# Designing a minibinder for an Asticcacaulis chalcone isomerase domain-containing protein

The target is a chalcone isomerase domain-containing protein from Asticcacaulis.

Target sequence: MTAFAVRAEVPAGVPDGKLVGRGRYSVLGLSIFDASLYAPNGRYDPQKPFALRLDYLKSFNARYIVDHSIAEIRKQGFSDKVKLEEWRQQMSAIFPDIRSGAYIAGVRNADGYAQFIHNGRAIGAIRDTQFTRLFFDIWLGSRTSSKALRAKLLGDA

Starting binder sequence: MSALEEIRQAVQEFFDLVKKLPFTEKNNENIAKGAKILMLIGKDEDDEEILKKGVAKLKKIMQ

Predicted starting complex, target first:
């Protein structure tokens, strides 16, 4: 069997991790990142380990990535300002500025926490199951702002 | 050129500029403002007034 590897491997921390689906996120016809979802045996279950890898095609600073993440979490109906500020501070301590050609992966681990990898290096974790569910639901949840990308990530496209 | 084509060109110019900028505190503030404008515009691609206002704001940030 010939493996056709385009880029880096499945992010660490997903036992028997295999590709579930892949899609490109575009805004106004401009490509922003390629997203790849990995899960045990290629089957996504939000209550089990998985990884979402974003390969950026444009450059973004950490401040935008954090602000956008907080805004998308709020759109899911979460409004606890104390928790939102706590999560903003934790993400700001972890997330790097990112240039086109780099990637960030988020891993939902077996304990239900979020672990982050940038270009193959572990860069931190947020040990909060509520954060982890809301954060990954930015792209994978039914209330995502990008239903087309969600469909591709879940293997439905 | 249509309004949608004008905004796409402005967005491309914004990302070309960001690609060249060092990640200083001041540049990072402007990058975040520009990216927020892009996401708001992307939600209302059919609203020409929103697109035109967004283009003007984005161009001002790039000055």
């Amino acid at each position: 069997m010939t493996a056709f590897a385009v880029r880096a491997e499945v992010p660490a921390g997903v036992p028997d991790g295999k590709l579930v689906g892949r899609g490109r996120y575009s805004v106004l016809g401009l490509s922003i990142f390629d997203a790849s979802l990995y899960a045990p045996n290629g089957r996504y279950d939000p209550q089990k380990p998985f990884a979402l890898r974003l390969d950026y095609l444009k450059s973004f600073n950490a401040r935008y990535i954090v602000d956008h993440s907080i805004a998308e979490i709020r759109k899911q109906g979460f409004s606890d300002k104390v928790k939102l500020e706590e999560w903003r501070q934790q993400m700001s301590a972890i997330f790097p500025d990112i240039r086109s050609g780099a990637y960030i992966a988020g891993v939902r681990n077996a304990d239900g926490y979020a672990q982050f990898i940038h270009n193959g290096r572990a860069i931190g974790a947020i040990r909060d199951t509520q954060f982890t569910r809301l954060f990954f639901d930015i792209w994978l949840g039914s209330r995502t702002s990008s239903k087309a990308l969600r469909a591709k990530l879940l293997g439905d496209a | 050129m249509s309004a949608l084509e004008e905004i796409r060109q402005a967005v491309q110019e914004f990302f070309d500029l960001v690609k060249k900028l060092p990640f200083t505190e001041k540049n990072n503030e402007n990058i975040a403002k520009g990216a927020k404008i892009l996401m708001l515009i992307g939600k209302d691609e059919d609203d020409e007034e929103i697109l035109k206002k967004g283009v003007a704001k984005l161009k001002k940030i790039m000055q």

All structures and outcomes described here are computed predictions, with no measurement behind them.

## 1. Positions 15 and 29

Swapping binder phenylalanine 15 to leucine and glutamate 29 to isoleucine is predicted to impair binding. Phe15, in the first helix, rests against target Ile32, Lys58 and Phe60, while Glu29, in the second, only grazes the target. The mutant cannot be placed reliably, so its contacts are unknown. The starting sequence remains the working design.

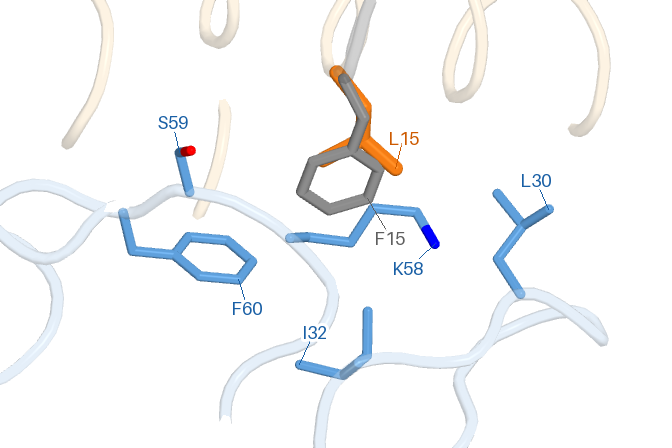
Binder phenylalanine 15 to leucine near target Ile32, Lys58 and Phe60, with the old side chain gray, the new one orange and target residues blue. Each close-up shows one of several predicted models, with close polar atoms joined by dashes; some don't hold up in repeat predictions, and the text doesn't count them.

## 2. Positions 8 and 11

With arginine 8 to valine and valine 11 to glutamine, predicted binding is reduced. In the first helix, Arg8 lies against target Leu28 and hydrogen-bonds to its backbone, and Val11 meets target Leu30. No dependable complex emerges, but valine has no side-chain hydrogen-bond donor, and glutamine would bring a polar group to a nonpolar contact.

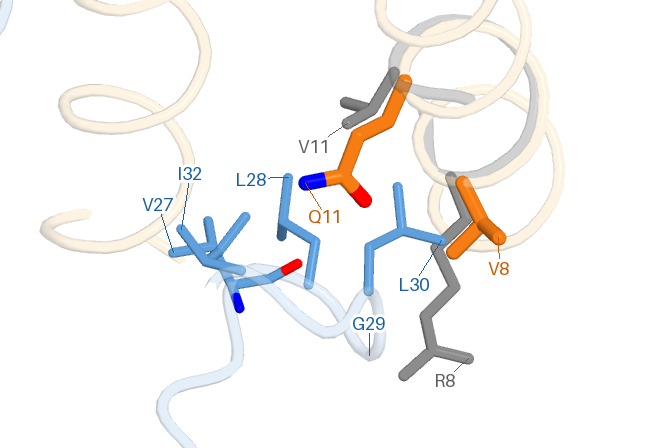
Arginine 8 to valine and valine 11 to glutamine, overlaid on the earlier pose beside target Leu28 and Leu30.

## 3. Positions 15 and 32

This mutant combines phenylalanine 15 to glutamine with alanine 32 to leucine, and the modelled interface deteriorates. Its placement is uncertain. Glutamine may suit the largely nonpolar surroundings of binder Phe15 poorly, or leucine may fit awkwardly where Ala32, in the second helix, meets target Arg63 and Tyr64.

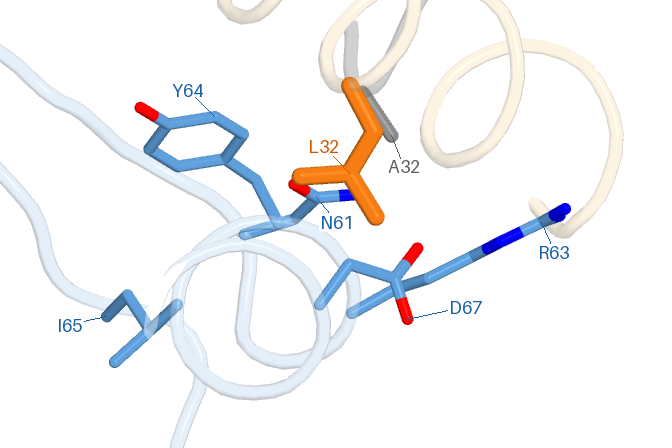
Alanine 32 to leucine, overlaid on the earlier pose near target Arg63 and Tyr64.

## 4. Positions 28 and 29

Changing asparagine 28 to histidine and glutamate 29 to tyrosine reduces predicted binding. Binder Asn28, in the second helix, contacts target Asn61 and makes a backbone hydrogen bond with it. Two adjacent rings may be hard to accommodate here, though the mutant's pose is too uncertain to tell.

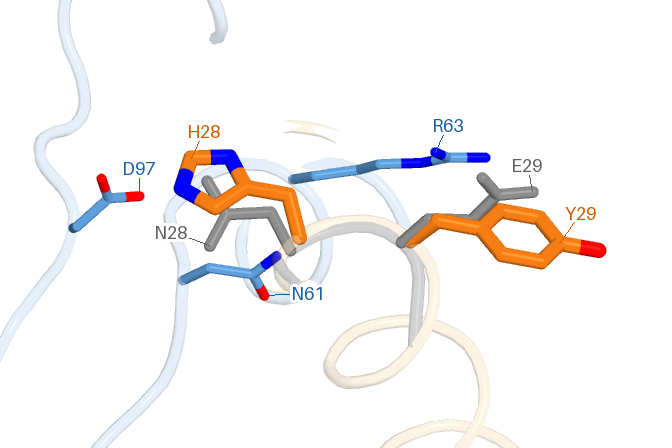
Asparagine 28 to histidine and glutamate 29 to tyrosine, superimposed on the earlier pose near target Asn61 and Arg63.

## 5. Positions 21 and 23

Together, leucine 21 to alanine and phenylalanine 23 to tyrosine are predicted to impair binding. Both lie in the loop between the binder's helices. The Leu21 backbone hydrogen-bonds to target Arg99, and Phe23 nestles against target Asn61, Asp97 and Arg99. Alanine might loosen the loop, or tyrosine's hydroxyl might fit badly, but no reliable model distinguishes these possibilities.

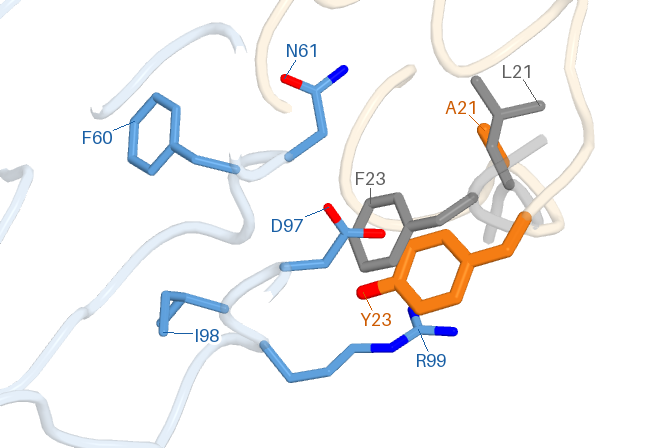
Leucine 21 to alanine and phenylalanine 23 to tyrosine, with target Asn61, Asp97 and Arg99.

## 6. Position 23

Phenylalanine 23 to valine, on its own, reduces predicted binding. The binder no longer docks convincingly. Short, branched valine probably cannot cover the surface across target Asn61, Asp97 and Arg99 as the flat ring does.

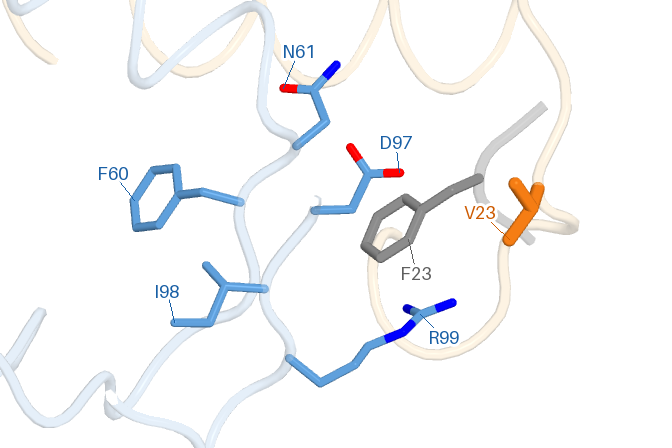
Phenylalanine 23 to valine, overlaid on the earlier pose beside target Asn61, Asp97 and Arg99.

## 7. Positions 31 and 32

After the swaps isoleucine 31 to valine and alanine 32 to lysine, the modelled interface deteriorates. The new contacts are unresolved. Valine trims a second-helix side chain that touches target Asn61, and lysine would put a positive charge near target Arg63. Either could be costly.

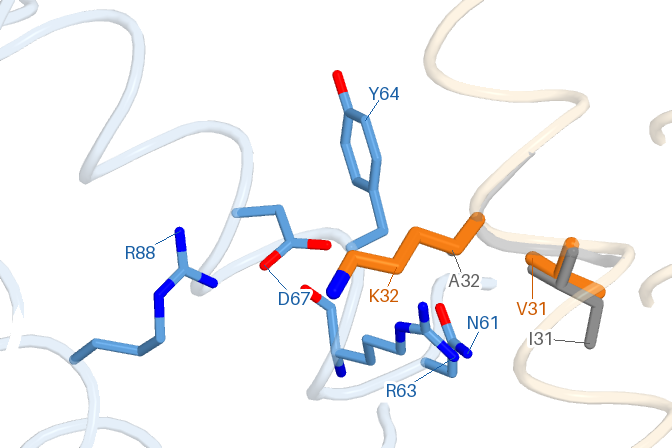
Isoleucine 31 to valine and alanine 32 to lysine, superimposed on the earlier pose near target Asn61, Arg63 and Tyr64.

## 8. Positions 15 and 28

Pairing phenylalanine 15 to glutamine with asparagine 28 to serine is predicted to impair binding. Again no trustworthy pose results. Both mutants with binder Gln15 fare poorly, which hints at a nonpolar preference, but serine could also offer target Asn61 less surface.

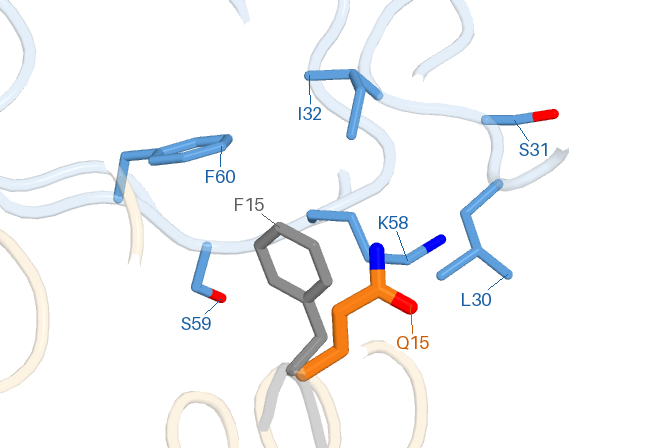
Phenylalanine 15 to glutamine, overlaid on the earlier pose near target Ile32, Lys58 and Phe60.

## 9. Positions 23 and 31

With phenylalanine 23 to arginine and isoleucine 31 to valine, predicted binding is reduced. Arginine would replace the loop's ring with a flexible cation beside target Arg99. Repulsion is plausible, although the second swap and an ill-defined complex leave the cause open. The working design is still the starting sequence.

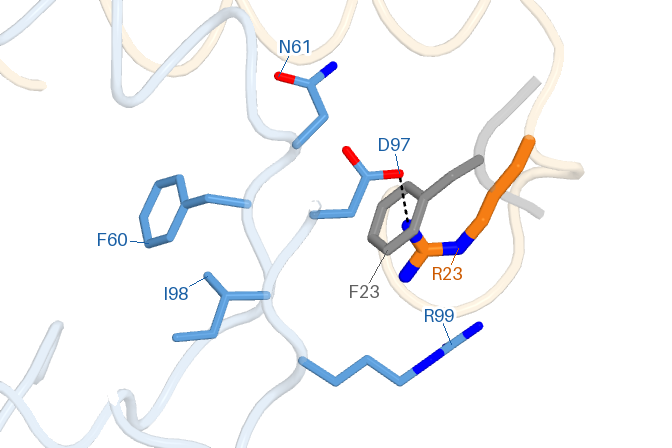
Phenylalanine 23 to arginine beside target Asn61, Asp97 and Arg99.

## 10. Position 38

Leucine 38 to isoleucine is predicted to improve binding greatly. In the second helix, Leu38 only brushes target Val27, whereas Ile38 lightly touches both Val27 and Leu28 of the target. Moving the side-chain branch may suit this nonpolar patch, but such faint contacts do not explain so large a gain. This mutant becomes the working design.

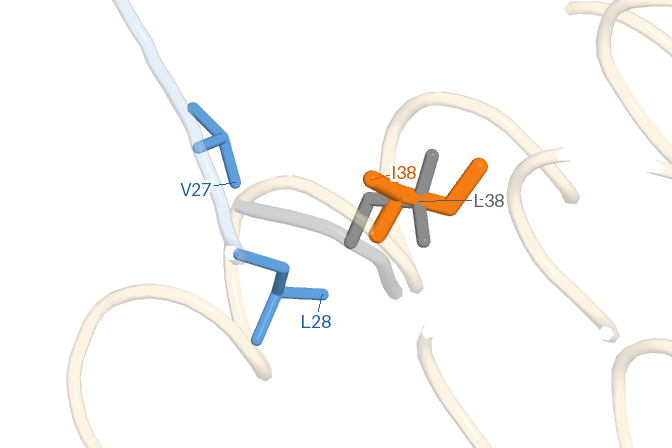
Leucine 38 to isoleucine beside target Val27 and Leu28.

## 11. Position 11

On changing valine 11 to leucine, the modelled interface deteriorates. Leu11 keeps the contact with target Leu30 and reaches target Leu28. Meanwhile, target Leu30 loses binder Gln12 and gains binder Phe15 as a partner. The extra bulk may shift how the first helix sits, so a wider reach need not mean a better fit. The swap is dropped.

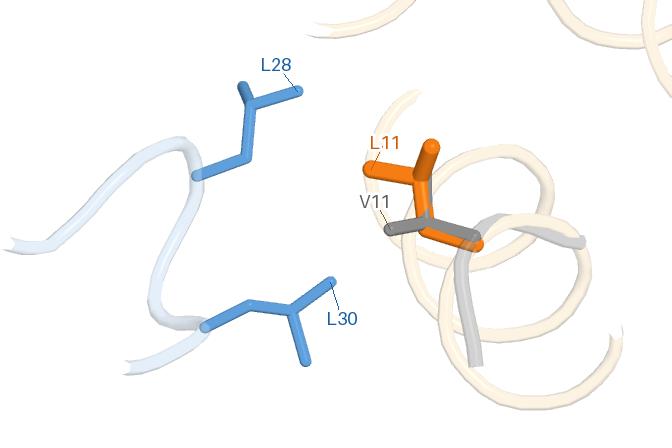
Valine 11 to leucine beside target Leu28 and Leu30.

## 12. Positions 32 and 41

Alanine 32 to threonine and isoleucine 41 to alanine together improve predicted binding by a wide margin. Thr32 stays against target Arg63 and Tyr64, and its hydroxyl adds a hydrogen bond to target Asn61. Further along the second helix, Ala41 gives up most of isoleucine's contact with target Leu28.

Elsewhere, binder Arg8, Phe23 and Lys36 gain contacts with target Leu30, Phe60 and Tyr64, respectively. The new bond, the reduced bulk or both may help the binder settle. Both swaps enter the working design.

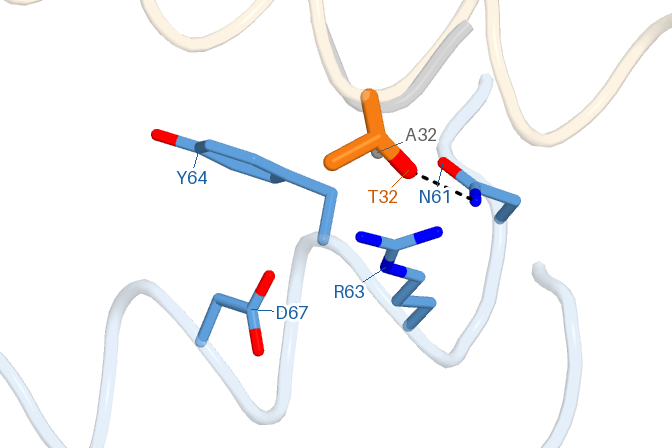
Alanine 32 to threonine with target Asn61, Arg63 and Tyr64.

## 13. Positions 15 and 19

With phenylalanine 15 to leucine and lysine 19 to aspartate, predicted binding is essentially unchanged. Leu15 still meets target Lys58 and Phe60 but loses target Ile32. Position 19, late in the first helix, trades a backbone hydrogen bond with target Arg99 for a side-chain bond to target Ser59. The swaps may each be neutral or may cancel, and neither is kept.

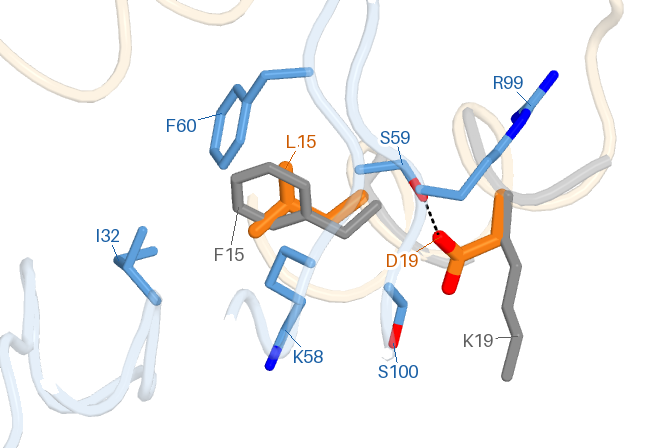
Phenylalanine 15 to leucine and lysine 19 to aspartate near target Ile32, Ser59, Phe60 and Arg99.

## 14. Position 23

Swapping phenylalanine 23 to glutamate is predicted to impair binding severely. The working design's ring lies against target Phe60, Asn61, Asp97 and Arg99, while the mutant finds no credible binding position. Lost aromatic packing is a likely cause, perhaps compounded by a negative charge near target Asp97. Phe23 stays.

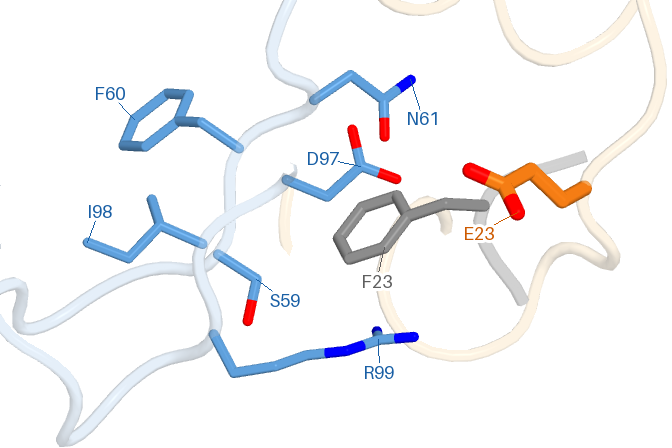
Phenylalanine 23 to glutamate with target Phe60, Asn61, Asp97 and Arg99.

## 15. Positions 28 and 35

When asparagine 28 to histidine accompanies alanine 35 to threonine, the modelled interface deteriorates sharply. Yet binder His28 preserves the contacts with target Asn61 and adds a hydrogen bond to it, and Thr35 meets target Phe60 and Tyr64 as alanine does. These contacts do not account for the loss, though crowding at either second-helix site is possible. Both swaps are set aside.

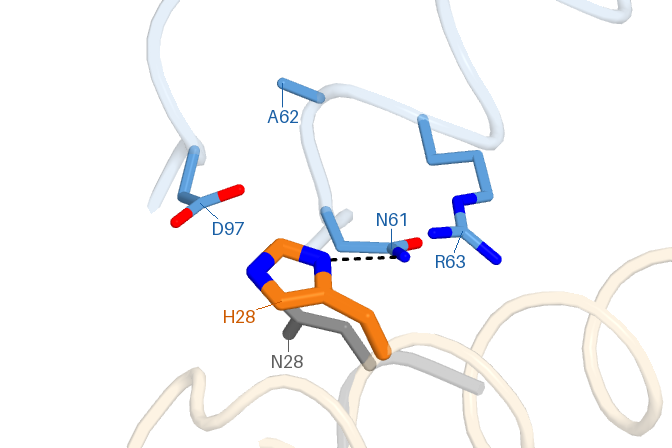
Asparagine 28 to histidine near target Asn61 and Asp97.

## 16. Positions 19 and 28

Lysine 19 to aspartate plus asparagine 28 to aspartate leaves predicted binding about level. Asp19 again bonds to target Ser59 in place of Arg99. Binder Asp28 adds a hydrogen bond to target Asn61 but sits near the like charge of target Asp97, and binder Met39 loses touch with target Tyr64. Gains and costs may balance, and the working design stands.

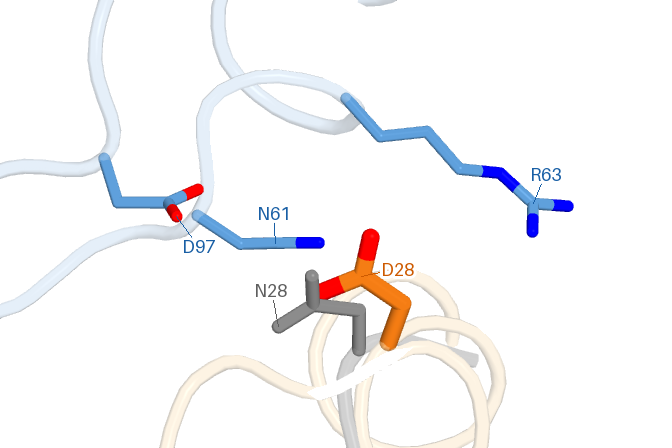
Asparagine 28 to aspartate near target Asn61, Arg63 and Asp97.

## 17. Positions 11 and 19

Combining valine 11 to alanine with lysine 19 to aspartate is predicted to improve binding. Ala11 only skims target Leu28 and Leu30, while Asp19 makes the same exchange of target Arg99 for Ser59. Binder Phe15, Met39 and Ala41 now pack against target Leu30, Ile32 and Leu28, respectively.

A small residue at position 11 may let these neighbors close in, consistent with leucine's poorer result there, although neither swap is tested alone. Both are carried forward.

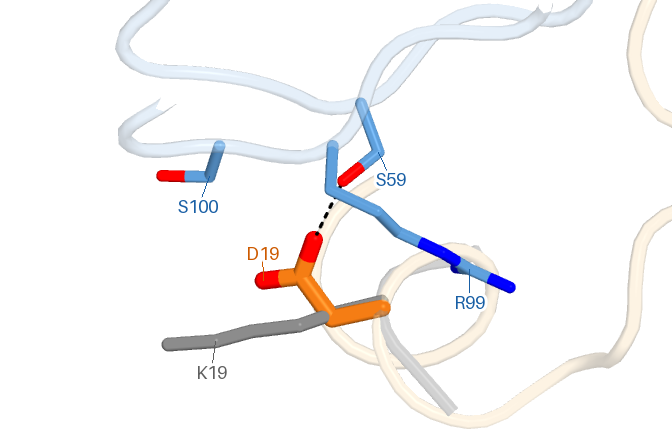
Lysine 19 to aspartate beside target Ser59, Arg99 and Ser100.

## 18. Positions 23 and 32

With phenylalanine 23 to glycine and threonine 32 to tyrosine, predicted binding is reduced. Gly23 retains only a glancing contact with target Arg99. Tyr32 still lies against target Arg63 and Tyr64, but hydrogen-bonds to target Asp67 instead of Asn61.

Binder Asp19, Lys26 and Glu45 gain hydrogen bonds, while binder Arg8, Val18 and Asn28 lose packing contacts. The added polar links apparently cannot make up for the lost packing, and the mutant is not retained.

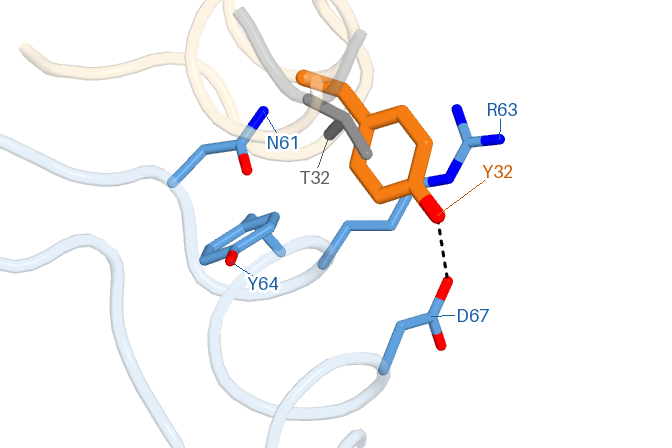
Threonine 32 to tyrosine with target Asn61, Arg63, Tyr64 and Asp67.

## 19. Position 28

Asparagine 28 to leucine is predicted to impair binding. The new leucine keeps its backbone bond and packing with target Asn61 and extends to target Asp97, and binder Asp19 gains a hydrogen bond to target Ser100. However, binder Phe23 loses contact with target Phe60 and Asn61, suggesting that leucine disturbs the ring's seating. The working design keeps Asn28.

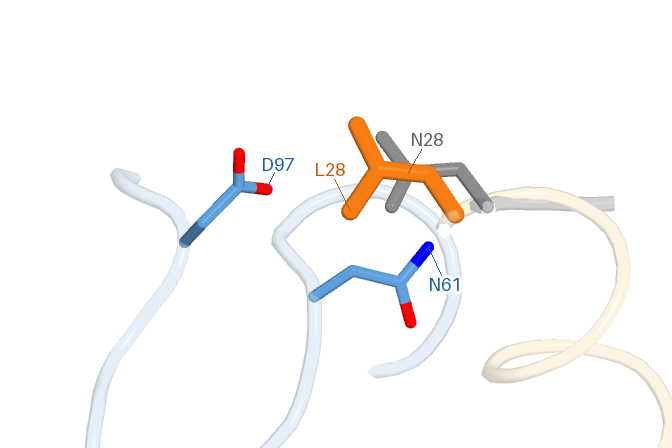
Asparagine 28 to leucine beside target Asn61 and Asp97.

## The resulting design

Mutant 17 is the best overall, with a confidently modelled interface and far better predicted binding than the start. It carries valine 11 to alanine, lysine 19 to aspartate, alanine 32 to threonine, leucine 38 to isoleucine and isoleucine 41 to alanine.

Final binder sequence: MSALEEIRQAAQEFFDLVDKLPFTEKNNENITKGAKIIMLAGKDEDDEEILKKGVAKLKKIMQ

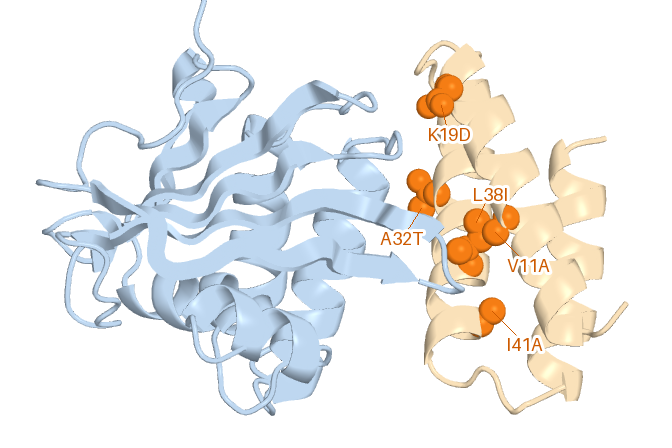
The whole final complex, with the target pale blue, the binder pale orange and side chains that differ from the start as orange spheres.

## What this target wants from a binder

The predictions favor nonpolar packing around target Phe60, bordered by hydrogen bonds. The clearest preference is for phenylalanine at binder position 23, where every mutant with a replacement fares worse. Binder Phe15 and Met39 extend the packing toward target Val27, Leu30 and Ile32. Position 15 appears to suit a large hydrophobic residue, with leucine tolerated in one combination.

Near target Val27, Leu28 and Leu30, the models favor shape over bulk: isoleucine at binder position 38 and, as parts of paired swaps, alanine at 11 and 41. At the polar border, the favored design uses short hydrogen-bonding residues, with Asp19 facing target Ser59 and Asn28 and Thr32 facing target Asn61. It also keeps a small Ala35 against target Phe60 and Tyr64, a salt bridge from Lys36 to target Asp67, and backbone bonds from Val18 and Leu21 to target Arg99.

The predictions argue against shrinking or charging binder position 23 and against leucine at 11 or 28. On the weaker evidence of paired swaps, they also disfavor glutamine at 15, histidine at 28 and large side chains at 32. An extra hydrogen bond is no assurance of better predicted binding, especially when existing packing is lost.